# Designing a helical minibinder for a Gordonia COQ10 START domain protein

The target is the coenzyme Q-binding protein COQ10 START domain-containing protein from Gordonia, and the sequence used may be a single domain of it.

Target: MIHEKYQLAVPAAPEVALAILKDVEGMDAWLRPHLPRWPKITASTWVVERTDDGDPLLVAAKTSALGISDETLTAYRWTPDGVTTTLRSSRVLRSSQSTYAIEETAAGTSLMRVEVSADVKIRLPRILERRMESVQRDFATALQRAFVAEAERRRRR

Starting binder: DEEEIKEIKEFVKVFIKHAEESIKEYEESGDVEELELAVENFNRVSNLYMEVLRKDGSEESKRIIKEALEKRESYKKRLEEVKRRNS

Here is the predicted structure of the unmutated complex.
């Protein structure tokens, strides 16, 4: 059972942060420079269904690390200031849910509160299980850095 | 580097063991899902050991990959036959 809760200072207005969250298919490109050199993490993500407004509603992903791959299907539910995601299917996870909530701070910056929970269903010896948890934390750190970098890039536009 | 290769080999050992256990369970119970798991685990072995081959170019790595692929294909054919009979 994985539970993560963190806050991320975003150097851009809330609408920019929300736009980055909606740019699911662009994530591979802005994330790749921040991924660790080892282990190799591959990820591709695409939108299967969109809302009437064009926002992602159902998102598919293929991911792999250390020989363990997953194909996920995740439902997105948008709010004016964020998104909640719920896992529909996975080879690796029994369940997963996330919440992203964005609020403006002073000077055109944002604070993004993130909560993620997941229940892992694959069996591994404990030492390998701990290693995969470490890989997941490294991925999450890379994602946070990449998000901030992309927010800075978009602000300059 | 050497730590990366060591880590790969540890994971490969687990995947091989799980594949062999799944085959034994399939042979005892006929549970098609165990055969599917074996195929998946041999596929994991070959894919992961490709990283070792890329780094060392060794004949041992080529042999391990070849053996994993041969087992994967053999059991995949068996799986397809079983699914055809059960459909």
């Amino acid at each position: 059972m994985i539970h993560e809760k963190y806050q991320l200072a975003v150097p851009a207005a809330p609408e920019v942060a929300l736009a980055i969250l909606k740019d699911v298919e662009g994530m591979d490109a802005w994330l790749r420079p921040h991924l660790p050199r080892w282990p190799k993490i591959t990820a591709s993500t695409w939108v299967v269904e969109r809302t009437d407004d064009g926002d992602p509603l159902l998102v598919a992903a293929k991911t792999s690390a250390l020989g363990i791959s997953d194909e996920t299907l995740t439902a997105y539910r948008w709010t004016p200031d964020g998104v909640t995601t719920t896992l529909r299917s996975s080879r690796v996870l029994r369940s997963s849910q996330s919440t992203y909530a964005i609020e403006e701070t002073a000077a055109g910056t944002s604070l993004m509160r993130v909560e993620v929970s997941a229940d892992v269903k694959i069996r591994l010896p404990r030492i390998l299980e701990r290693r995969m948890e470490s890989v997941q934390r490294d991925f999450a750190t890379a994602l946070q850095r990449a998000f901030v970098a992309e927010a800075e890039r978009r602000r300059r536009r | 580097d050497e730590e990366e290769i060591k880590e790969i080999k540890e994971f490969v050992k687990v995947f091989i063991k799980h594949a062999e256990e799944s085959i034994k369970e399939y042979e005892e119970s006929g549970d098609v899902e165990e055969l599917e798991l074996a195929v998946e685990n041999f596929n994991r072995v070959s894919n992961l050991y490709m990283e070792v081959l890329r780094k060392d170019g060794s004949e041992e790595s080529k042999r391990i990959i070849k053996e994993a692929l041969e087992k994967r294909e053999s059991y995949k054919k068996r799986l397809e036959e079983v699914k055809r009979r059960n459909s």

The starting design is an 87-residue helical minibinder that meets the target with its first two helices. On helix 1, E4, E7 and I8 gather around target W38. Binder F11 sits among target L66, L128, R131 and M132, and V14 and F15 extend this nonpolar face. Helix 2 lays L48 against target L66 and G67, and brings E51 and R54 near target K40.

All structures and binding effects here are model predictions, with no experiment behind them. Each variant is built on and compared with the baseline, the best design up to that point.

## Helix 1 and the target's W38 and L66 loops

The first variant combines E4Y, F11L and F15Y. Binder E4 forms a salt bridge with target R37 and leans on W38, F11 fills the patch around target L66 and L128, and F15 touches target I68. Set against the baseline, its predicted binding is far inferior, and the model cannot place it reliably on the target. Leucine may underfill the space that F11 occupies, and tyrosine at 15 brings a hydroxyl to a nonpolar contact, but the swaps cannot be judged separately.

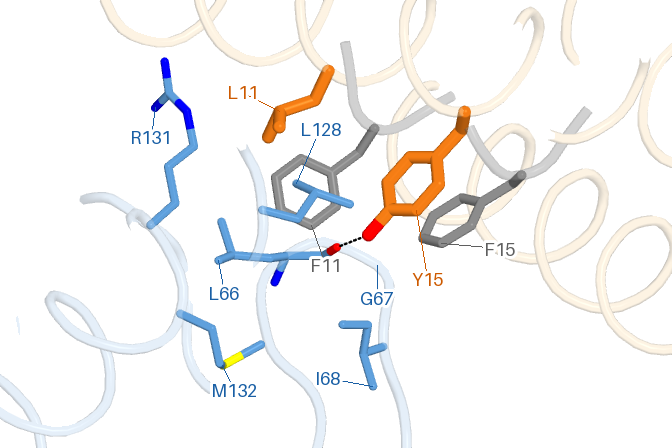
F11L and F15Y near target L66, I68, L128, R131 and M132, with old side chains in gray, new ones in orange and target residues in blue. Each close-up shows one of several predicted models, with close polar atoms joined by dashes; a bond that most other predictions lack is treated as absent in the text.

E4W and I8W replace two binder residues that rest on target W38. Predicted affinity falls steeply, and no dependable arrangement of the complex emerges. Two bulky indoles a helical turn apart may crowd the target's own tryptophan.

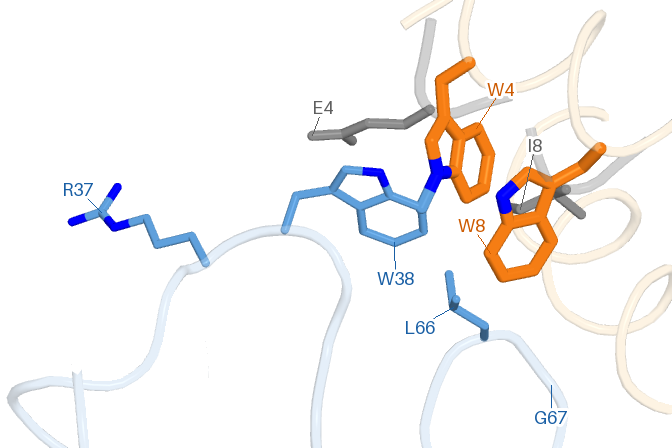
I8W and E4W beside target R37, W38, L66 and G67.

The next variant carries E4I, S29K and L48Y. Binder E4 contacts target R37 and W38, S29 has no regular partner, and L48 lies against target L66 and G67. The model predicts a much looser binder, with an uncertain position. Glycine lets a neighbor come right up to the backbone, so a spot that suits leucine may be too shallow for tyrosine. The lost charge at position 4 could also matter.

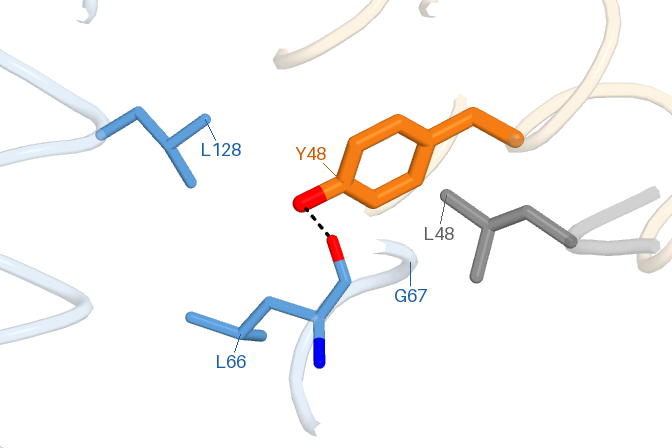
L48Y next to target L66, G67 and L128.

## The target's I122 to L128 stretch and its neighbors

V14Q changes a binder valine that touches target P125 and L128, and comes with S74K, at a helix 3 position with no lasting target contact. Predicted binding is superior to the baseline's, and both swaps are carried forward. Q14 lies along target I127 and L128, while K74 stays out of the interface. Binder F15 gains a contact with target L128, and H18 with target R123. Glutamine's longer chain may reach across the nonpolar surface while leaving its amide in water, though an indirect effect of S74K is possible.

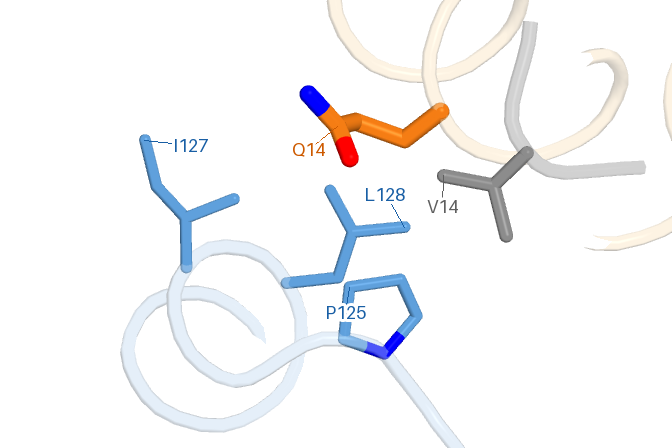
V14Q with target P125, I127 and L128.

E4I, R44S and E51K come next. In this baseline, binder E4 rests on target W38, R44 grazes target G67, I68, I122 and L124, and E51 pairs with target K40. Computed affinity drops sharply, and the binder has no well-defined placement. E51K turns an attraction to K40 into a likely repulsion, and serine is probably too short to cover the surface that arginine reaches.

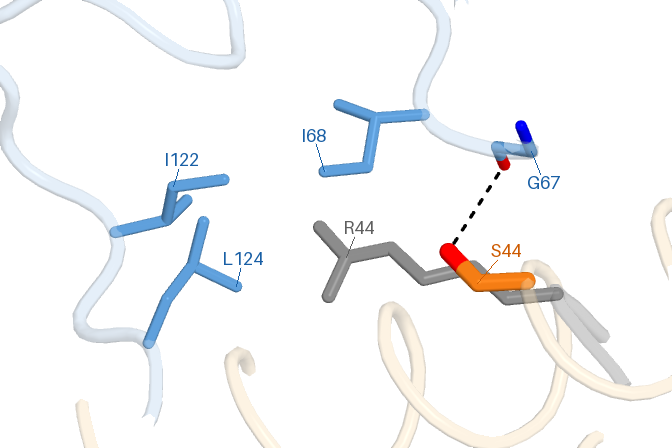
R44S near target G67, I68, I122 and L124.

L37A and R44E alter two light contacts on helix 2: binder L37 brushes target R123, and R44 skims the surface from target G67 to L124. The pair is predicted to loosen binding greatly, leaving the docking unresolved. Such faint contacts do not readily explain so large a loss. The length or charge of R44 may matter more than they suggest.

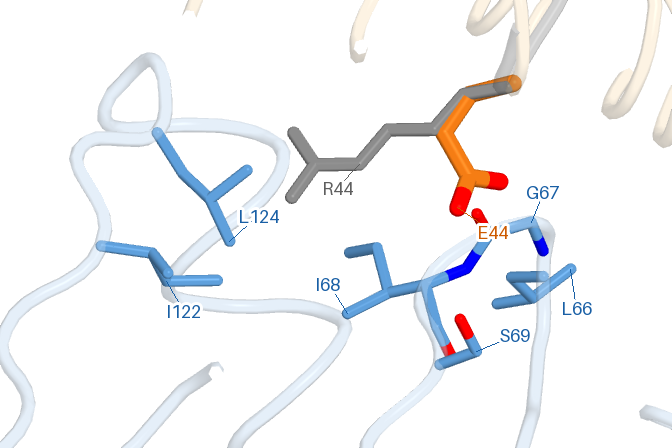
R44E, laid onto the earlier design's pose, near target G67, I68, I122 and L124.

H18D and E34R both sit near target R123. Binder H18 lies against it and target P125, and E34 forms a salt bridge with it. Compared with the baseline, modelled binding is inferior. D18 only just reaches R123, and R34 puts a positive charge beside it. Binder Q14 also shifts from target I127 to P125. Repulsion between the arginines is a plausible cause, as is a poor fit of charged aspartate beside the proline.

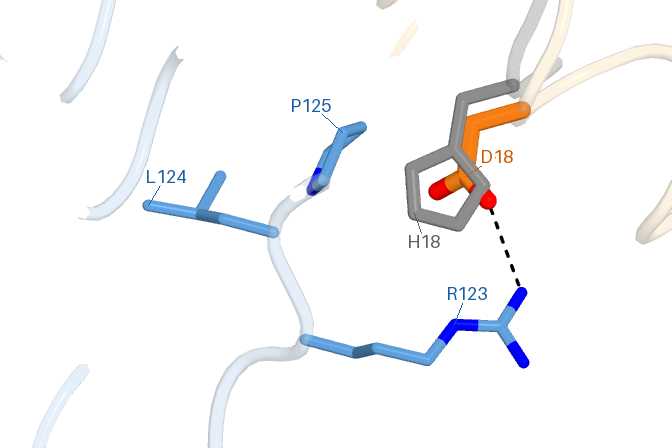
H18D beside target R123, L124 and P125.

E34D shortens the binder's acidic partner for target R123, and R44F replaces the arginine lying lightly over target G67, I68, I122 and L124. Predicted affinity falls a long way, and the model settles on no trustworthy complex. Small, acidic and aromatic replacements for R44 have now all accompanied large losses. A long, flexible, basic side chain may suit this spot, although none of those swaps is tested alone.

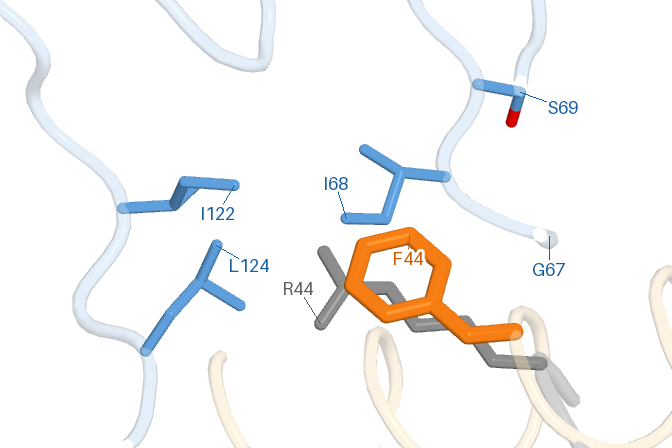
R44F among target G67, I68, S69, I122 and L124.

## Along the face of helix 1

E4D shortens the binder side chain on target W38, and F11Y adds a hydroxyl to the ring surrounded by target L66, L128, R131 and M132. These conservative swaps are expected to make a far looser binder, and its position is left in doubt. The hydroxyl may be buried without a hydrogen-bond partner, and aspartate may fall short of W38.

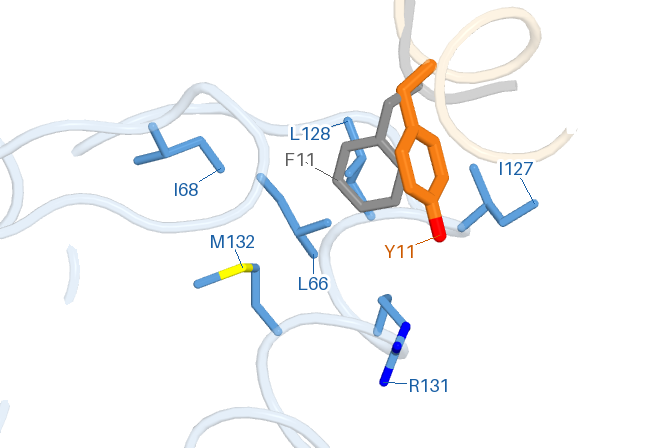
F11Y among target L66, I68, L128, R131 and M132.

K13R changes a binder residue with no consistent target contact, and H18T replaces the ring on target R123 and P125. Set against the baseline, predicted binding is superior, and both swaps are kept. R13 still has no steady partner, and T18 only brushes P125. The contacts do not explain the gain. Since aspartate here was part of a weaker variant, small size alone seems insufficient, and a small neutral residue may be the easier fit.

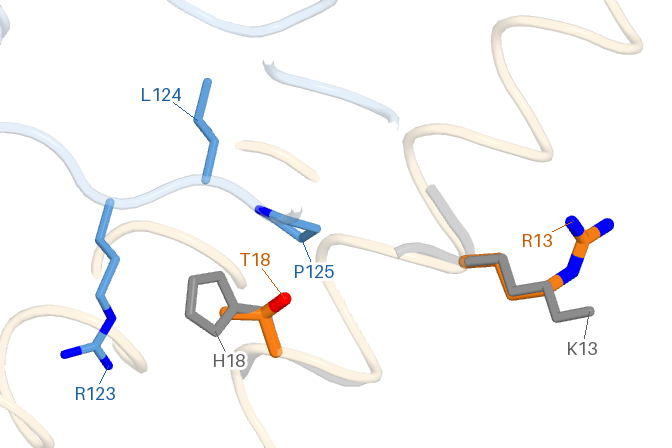
H18T and K13R, with target R123, L124 and P125.

E7Y and F11W alter the middle of the interface. Binder E7 hydrogen-bonds to target W38, forms a salt bridge with R131 and touches L66, while F11 sits in the adjoining nonpolar patch. Computed affinity falls heavily, with no reliable fit to the target. Tyrosine cannot keep the salt bridge, and tryptophan may be too large for a site that seems closely matched to phenylalanine.

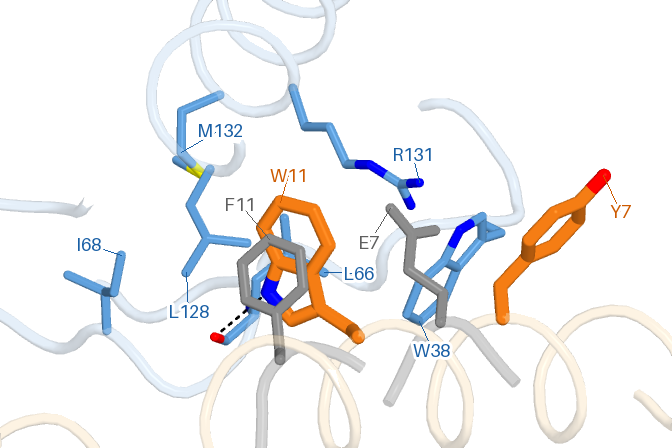
F11W and E7Y near target W38, L66, L128, R131 and M132.

E4W, E7Y and E34W exchange binder glutamates for aromatics. E4 lies on target W38, E7 links target W38 and R131, and E34 pairs with target R123. The result is predicted to be a much looser binder, with no clear docking. Beyond the added bulk, removing negative charge probably suits this arginine-rich surface poorly.

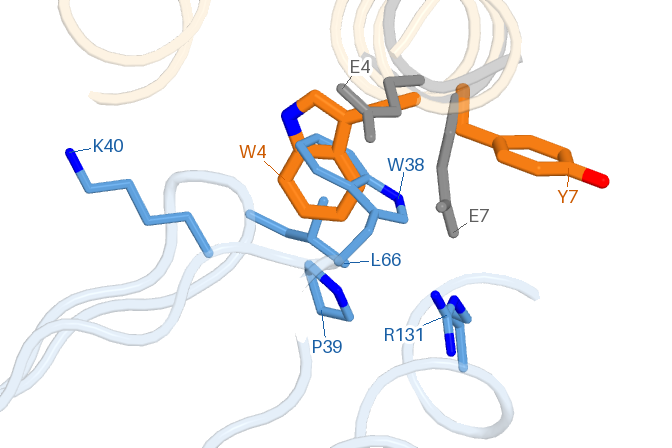
E7Y and E4W, laid onto the earlier design's pose, near target W38, K40, L66 and R131.

## Helix 1 opposite target I127 and L128

D1S, E10L and Y75W change the binder's N-terminus, helix 1 and helix 3, at positions with no steady hold on the target. Predicted binding is about the same as the baseline's, so the swaps are not adopted. L10 now meets target I127, while S1 and W75 remain uninvolved. The new nonpolar contact may be worth little, or the other swaps may offset it.

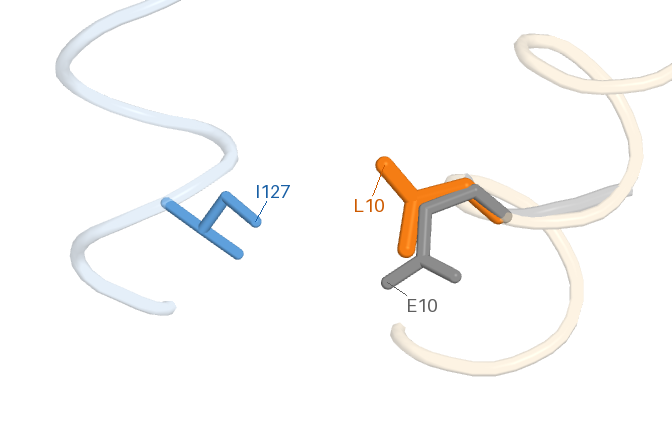
E10L next to target I127.

E10L appears again with I5A and S46Y, and none of the replaced binder residues has a regular target contact. Predicted affinity rises, and all three swaps enter the baseline. L10 again lies on target I127, while A5 and Y46 have no steady partner. Binder N47 now rests on target G67 and hydrogen-bonds to its backbone, K55 reaches target W38, and the salt bridge from E34 to target R123 is lost. I5A or S46Y may adjust how helix 2 sits. Given the previous variant, E10L cannot take the credit alone.

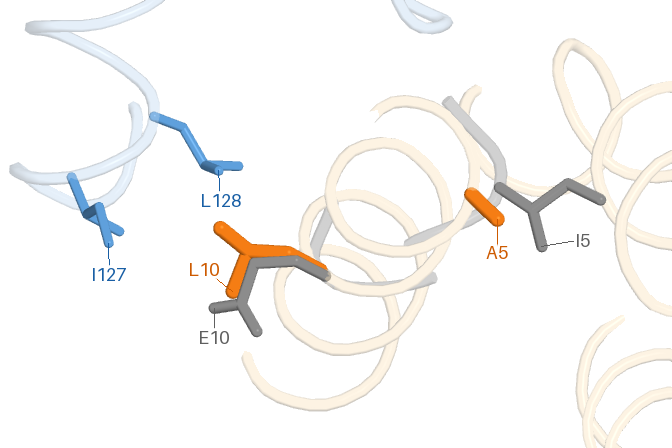
E10L and I5A, with target I127 and L128.

E4R, F11L and Q14R replace the binder's contact on target W38, its central ring, and the glutamine spanning target P125, I127 and L128. The model expects a far looser binder and cannot position it with certainty. Leucine may again leave the central patch underfilled, and the added arginines may be repelled by target R37 and R131.

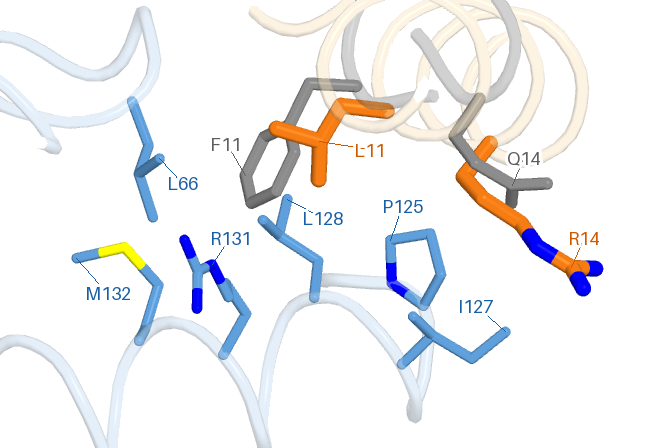
F11L and Q14R near target L66, P125, I127, L128, R131 and M132.

## The resulting interface

The best design carries I5A, E10L, K13R, V14Q, H18T, S46Y and S74K. It is predicted to bind far better than the starting design, and the model is confident in its interface.

Final binder: DEEEAKEIKLFVRQFIKTAEESIKEYEESGDVEELELAVENFNRVYNLYMEVLRKDGSEESKRIIKEALEKREKYKKRLEEVKRRNS

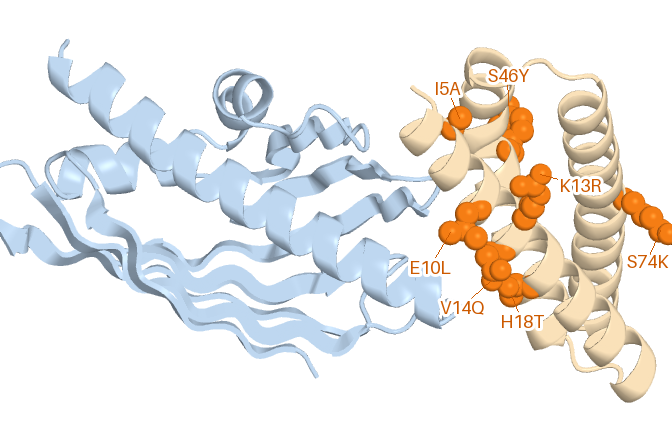
The final complex, with the target in pale blue, the binder in pale orange and side chains that differ from the start as orange spheres.

The predictions favor a closely fitted nonpolar center. Binder F11 sits among target L66, L128, R131 and M132, flanked by F15 on target I68 and L128, and by L48 on target L66 and G67. Glutamate at binder position 7 ties target W38 to R131, while E4, I8 and K55 also cover W38. Along the target's P125 to L128 stretch, the preferred design has leucine at 10, a long neutral glutamine at 14 and a small neutral threonine at 18. At target G67 it offers the long side chain of R44 and the amide of N47, which bonds to the backbone.

Every variant that changes binder E4, E7, F11 or R44 has much weaker predicted binding, though always with other swaps present. The predictions therefore favor keeping those residues, and avoiding both extra aromatic bulk against target W38 and G67 and new positive charges facing target K40, R123 or R131. The predicted gains come from variants that change the rim and positions outside the interface while leaving the center intact.